Side-chain changes in a nanobody designed against an anti-sigma factor antagonist

The target was an anti-sigma factor antagonist from Verrucomicrobiota: MKIEHDGTNLRVSEIGELNAVNASQFRDEVRAAMPRTPTSIEIDLTDTKFVDSSGLGALFALYKAANHSRDGVTLRLLNPRPPIQQLFELTQLHQLYEIARR

The starting nanobody, numbered sequentially along its chain, was: QVQLQESGGGLVQAGGSLRLSCAASGSLSSINIMGWYRQAPGKEREFVAGIDWNGKAKYADSVKGRFTISRDNAKNTVYLQMNSLKPEDTAVYYCAVLDIAPVDGDPDGYEVKLYWGQGTQVTVSS

Here is the predicted structure of the unmutated complex.
């Protein structure tokens, strides 16, 4: 997992999977790296092969943390593979995160 | 642990209207997203509309301006008002609820569970 800052923009990449084994660590590391007033948080799923219900829970936890006491944070899931994009649409996670290609 | 009961489907003429309802029973957390999906014969199930716990709605492009989603949190019920119906809207419509519950022993942890209704048929005749 790689975490990069560009000012108040956070990009997280090199995520192989999000599951019960690593969901809490993913959540805690990204939250700890989050700027005080984030403009955007982008989770790059280019390398991501698997997401389960614990991974979805971690994505919700980040959504909640980013929106705590602040409005207007842009939240994106980048480059999900087709099965993972279908999972986001069937669970309505696409209501909380914008799904995009970059 | 959550059961969904849809109603309001049927046969309607093109240009007509229907209102779907879906009541959730059982233990539902205060943080949940309710929605409607549809599946026509030989096609994949597709998103129609969703509404979060704050009442913020999202729509598929194919139904924007014609369909309106709403919810009654006191009754744990979600509604889909479908106006200006077209033959292309013919499908089985499914209620879905994403329940987002806190995890015991993890103060920042969440467990998500997805529930589906049995489906209700909507048929739009030309």
């Amino acid at each position: 997992m790689k975490i990069e800052h560009d000012g108040t923009n956070l990009r997280v990449s090199e995520i192989g999977e999000l599951n019960a084994v690593n969901a809490s660590q993913f959540r805690d590391e990204v939250r700890a790296a989050m700027p005080r007033t984030p403009t955007s948080i982008e989770i790059d799923l280019t390398d991501t092969k698997f997401v389960d219900s614990s991974g979805l829970g971690a994505l919700f936890a980040l959504y909640k943390a980013a929106n705590h006491s602040r409005d207007g944070v842009t939240l994106r899931l980048l480059n999900p593979r087709p099965p993972i994009q279908q999972l986001f649409e069937l669970t309505q996670l696409h209501q909380l995160y914008e799904i995009a290609r970059r | 642990q959550v059961q969904l009961q849809e109603s309001g489907g049927g046969l309607v003429q093109a240009g007509g209207s229907l209102r779907l309802s879906c009541a959730a029973s059982g233990s539902l957390s205060s943080i949940n997203i309710m929605g409607w999906y549809r599946q026509a014969p030989g096609k994949e199930r597709e998103f129609v509309a969703g509404i979060d716990w704050n009442g913020k709605a999202k729509y598929a492009d194919s139904v924007k301006g014609r369909f309106t989603i709403s919810r009654d949190n006191a009754k744990n019920t979600v509604y889909l008002q479908m106006n200006s119906l077209k033959p292309e809207d013919t499908a089985v419509y499914y209620c879905a609820v994403l329940d987002i519950a806190p995890v015991d022993g993890d103060p920042d942890g969440y467990e998500v569970k997805l529930y589906w209704g049995q489906g209700t048929q909507v048929t739009v005749s030309s």

All structures and effects on binding were a prediction model's plausible guesses, not measurements.

The first variant, I33S/D106Q, was predicted to impair binding severely relative to its parent, the starting design. In CDR1, I33 had rested against target Q92 and L96, whereas serine only grazed Q92. In CDR3, neutral glutamine lost the salt bridge from D106 to target R27. Either loss could have been responsible.

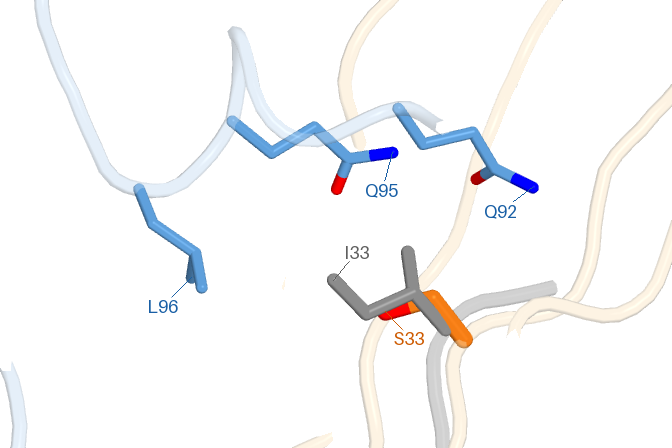
I33S near target Q92, Q95 and L96, with the old side chain gray, the new one orange and target residues blue. Only one of the repeated predictions is pictured each time, with dashes for its possible hydrogen bonds; the description keeps to bonds found in a majority of the models.

With W53S/G109D, computed binding fell sharply, and the nanobody could not be placed reliably. W53 in CDR2 had covered target F60 and Y63, while G109 in CDR3 had scarcely reached target R27. Losing the aromatic ring was a plausible cause, although replacing glycine may also have strained CDR3.

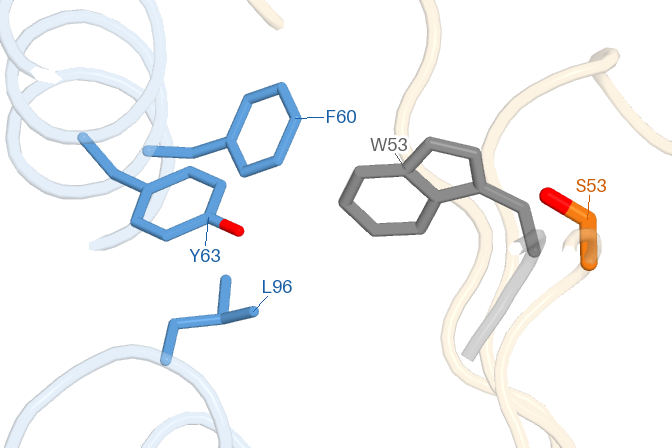
W53S beside target F60, Y63 and L96.

I33H/K58Q was expected to be a weaker binder. Histidine lost the contact with target L96. In CDR2, Q58 formed a hydrogen bond to target Q95 but gave up the lysine's bond to the backbone of target H94. Framework residues Y37 and F47 also lost packing, which new contacts from CDR3 apparently did not offset.

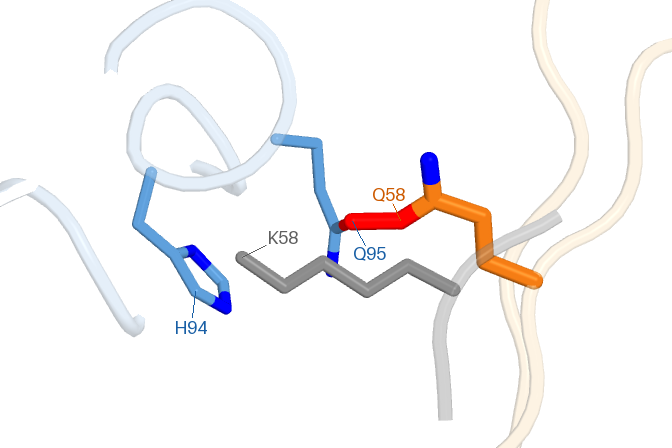
K58Q beside target H94 and Q95.

I100V left computed binding essentially unchanged. Both side chains at this CDR3 position lay against target F60, suggesting that the extra carbon of isoleucine was dispensable. The starting design remained the parent.

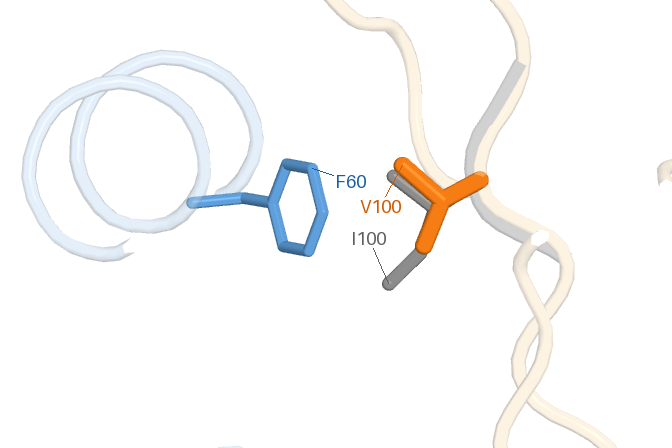
I100V beside target F60.

By the model, W53R/D106G was far less likely to bind, and no dependable complex emerged. The changes put a charge where tryptophan had met target F60 and Y63, and removed the acidic partner of target R27. Their effects could not be separated.

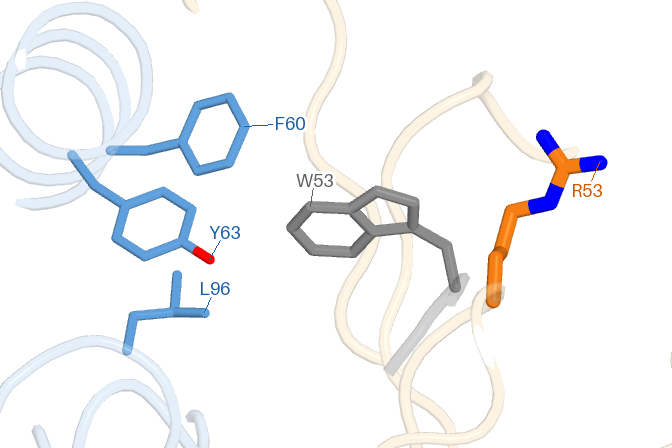
W53R, laid onto the parent's pose, with target F60, Y63 and L96.

The modelled interaction held about level with L98F/L114E, which was not carried forward. In CDR3, phenylalanine kept the leucine's contact with target T91 and added target L90, while residue 114 remained at the edge of contact. Binder I33 and Y37 lost some packing, perhaps cancelling the gains.

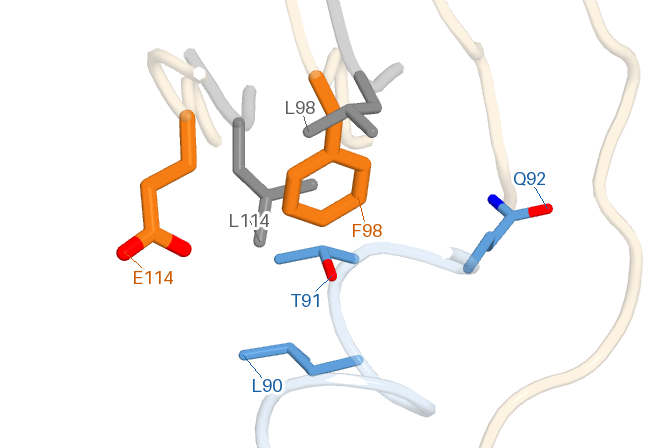
L98F/L114E near target L90, T91 and Q92.

I31G/V112R greatly weakened the modelled interaction and left the binding orientation uncertain. I31 in CDR1 had leaned on target F60, and V112 in CDR3 on target S53 and L56. Glycine offered no side chain for the first site, and arginine was probably too long and polar for the second.

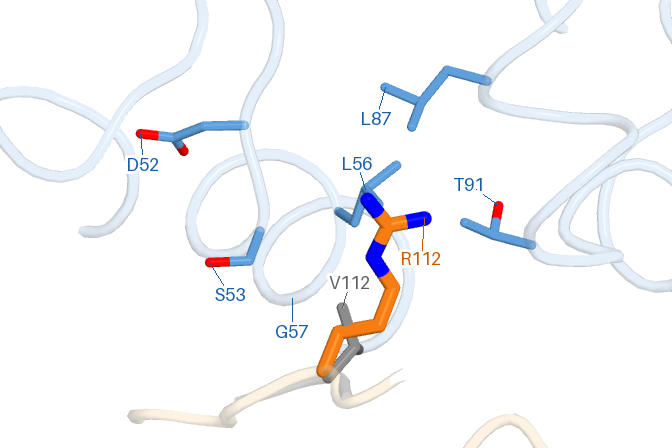
V112R, laid onto the parent's pose, with target S53, L56, G57 and neighbouring residues.

Computed binding went down with I100P/Y110Q. Proline still met target F60. Y110 in CDR3, however, had spanned target G57, F60, A61 and K64 and hydrogen-bonded to that lysine, whereas glutamine reached only G57. Poorer coverage of this helix seemed the likelier cause, though proline may also have reshaped the loop.

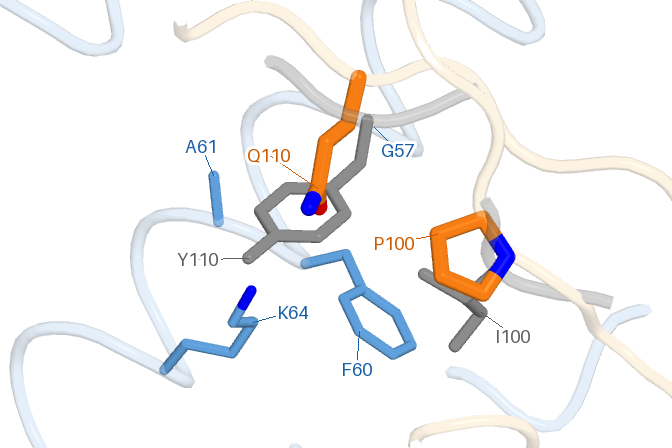
I100P/Y110Q beside target G57, F60, A61 and K64.

D52N/L114N was predicted to improve binding and became the parent. Binder residue 52 in CDR2 only brushed target Q95, before and after. N114, unlike the loosely placed leucine, settled against target T91 and hydrogen-bonded to the backbone of target L90, while binder Y37 lost its own bond there. The contacts pointed to position 114, but neither change was tested alone.

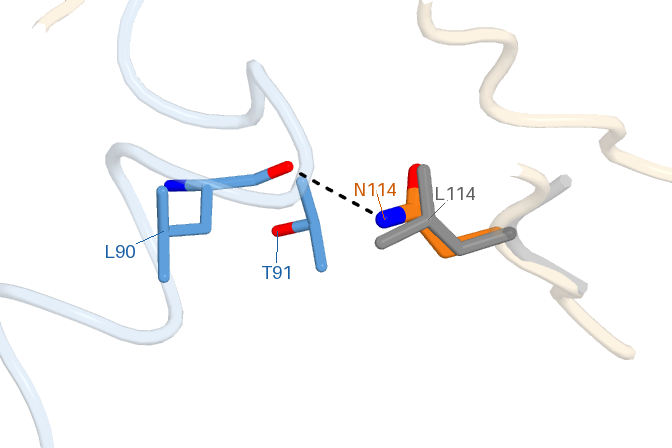
L114N beside target L90 and T91.

Against this parent, Y110I was expected to be a much weaker binder, and its position on the target was unresolved. Branched isoleucine presumably could not reproduce the flat surface that tyrosine laid along the target helix, and it had no hydroxyl for target K64.

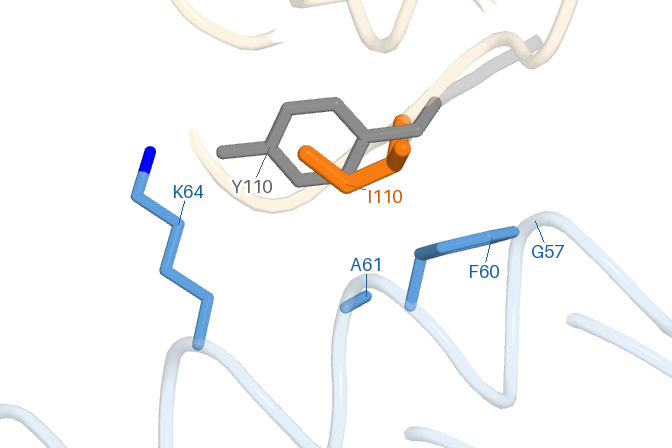
Y110I beside target G57, F60, A61 and K64.

V97A/Y110R drove computed binding steeply down. Arginine retained contact with target G57 and F60, but brought a positive charge close to target K64 in place of a hydrogen bond. V97 in CDR3 had hardly met target Q92, so repulsion and lost ring packing were the simpler explanation, although alanine may have contributed.

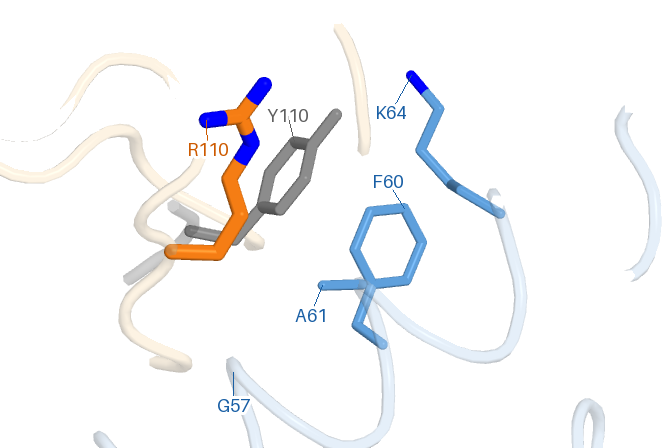
Y110R beside target G57, F60, A61 and K64.

The CDR1 change G35D made the modelled interaction much weaker. Aspartate gained packing and a hydrogen bond with target Q92, which glycine had only skimmed, yet binder Y37 and F47 lost their packing against target E89 and H94, respectively. Crowding, or the cost of burying a charge, may have outweighed the new bond.

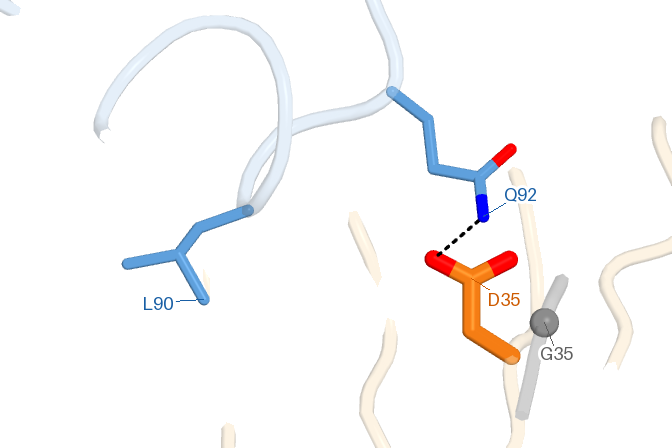
G35D near target L90 and Q92.

I33Q/W53L was predicted to impair binding heavily. Glutamine added a hydrogen bond to the backbone of target Q92 but no longer packed against that residue. Leucine kept target F60 and Y63 but lost target L96, which tryptophan reached in this parent. Additional hydrogen bonds, here and elsewhere, apparently could not replace the lost nonpolar surface.

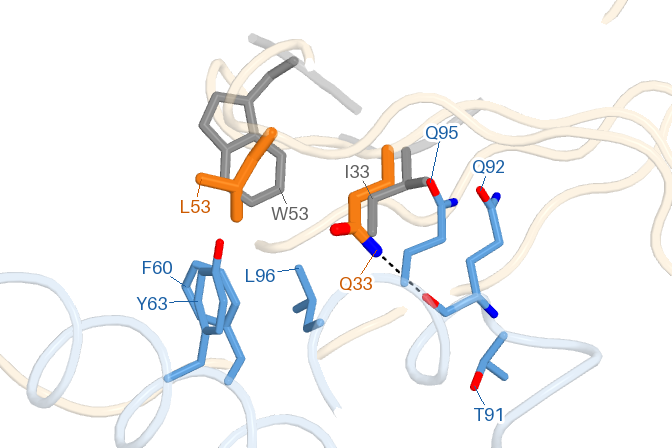
I33Q/W53L with target F60, Y63, Q92 and L96.

Y110L was far less likely to bind, by the model, and yielded no trustworthy arrangement of the two proteins. Like isoleucine, leucine lacked the ring that had lain on the target helix and the hydroxyl that had met target K64. Hydrophobicity alone thus seemed insufficient here.

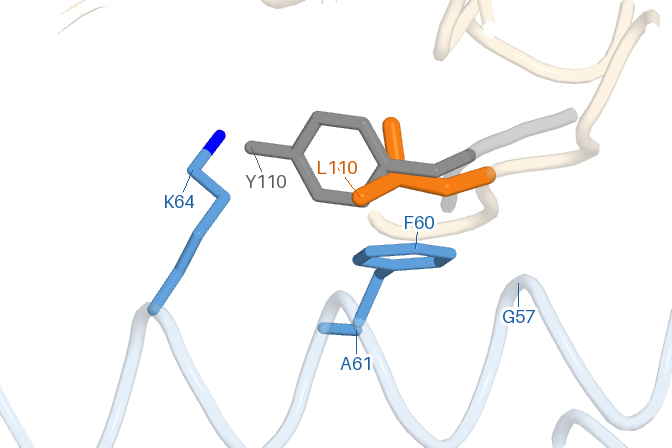
Y110L beside target G57, F60, A61 and K64.

With L98Y, computed binding dropped far below that of the parent. Tyrosine still contacted target T91, but binder Y37 lost packing with target E89, and binder V112 with target S53. Since phenylalanine had been tolerated, the hydroxyl may have been hard to accommodate, although that earlier variant also differed at binder positions 52 and 114.

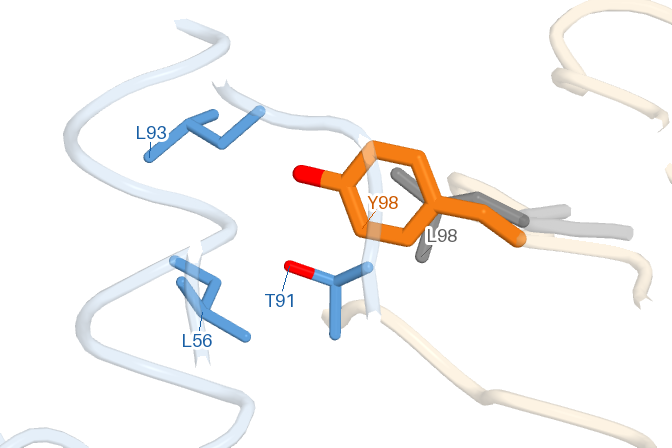
L98Y near target L56, T91 and L93.

I33L made the modelled interaction much stronger and became the parent. Leucine kept the isoleucine's packing against target Q92 and L96 and its backbone hydrogen bond to Q92. The gains lay nearby, where the backbones of binder G35 and A96 bonded to target Q92, and that of binder I51 to target Q95. Moving the side-chain branch outward may have allowed a closer fit. The A96 and I51 bonds had also appeared with I33Q/W53L, however, so they were not a sufficient explanation.

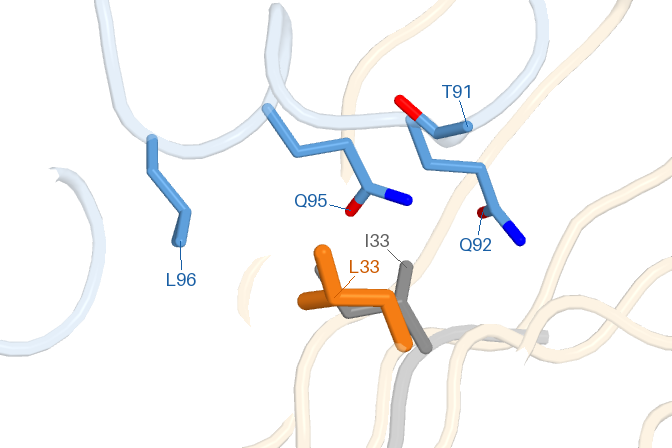
I33L with target T91, Q92, Q95 and L96.

D106E made no appreciable difference to predicted binding and was not retained. Glutamate preserved the salt bridge to target R27 and added a hydrogen bond to target S24, suggesting that either length of acidic side chain suited this site.

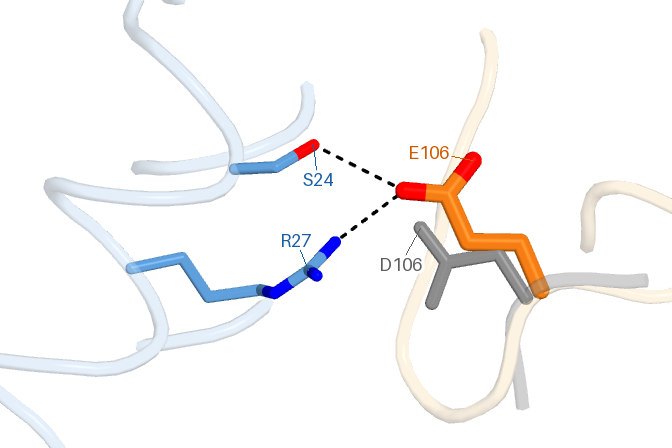
D106E beside target S24 and R27.

The best design overall, I33L/D52N/L114N, was expected to be a far stronger binder than the starting nanobody, and its interface was predicted with confidence. Its sequence was: QVQLQESGGGLVQAGGSLRLSCAASGSLSSINLMGWYRQAPGKEREFVAGINWNGKAKYADSVKGRFTISRDNAKNTVYLQMNSLKPEDTAVYYCAVLDIAPVDGDPDGYEVKNYWGQGTQVTVSS

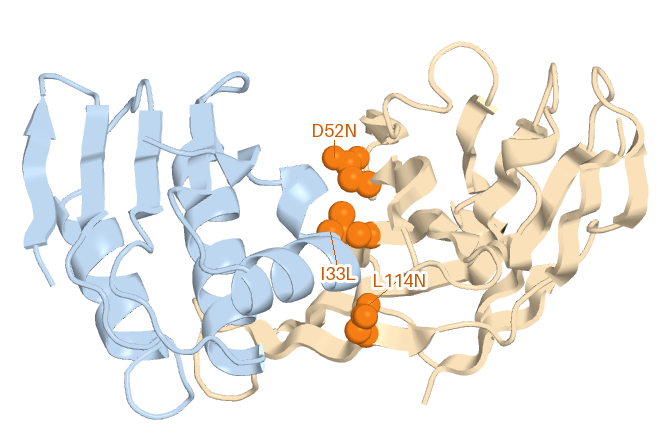
The final complex, with the target pale blue, the binder pale orange and the side chains of I33L/D52N/L114N as orange spheres.

Taken together, the predictions favored a binder that covered the target helix around F60 with aromatic and aliphatic side chains. Binder Y110 was the clearest requirement, and W53 probably mattered too, although it was only ever changed alongside another residue. Binder I31, V112 and either isoleucine or valine at 100 completed this surface. Acidic residues at binder positions 106 and 108 paired with target R27 and R31, though the need for those charges was not isolated.

Along target E89 to L96, the predictions favored close fit, especially around the loop residue Q92. On the binder, this meant leucine at 33, glycine at 35, a nonpolar residue at 98 and probably asparagine at 114, supported by Y37, F47, K58 and W116. They disfavored variants with polar residues at 33, aspartate at 35, tyrosine at 98, loss of the ring at 53 or 110, or arginine at 110 or 112. An extra hydrogen bond gave little reason to expect stronger binding when it came at the expense of packing.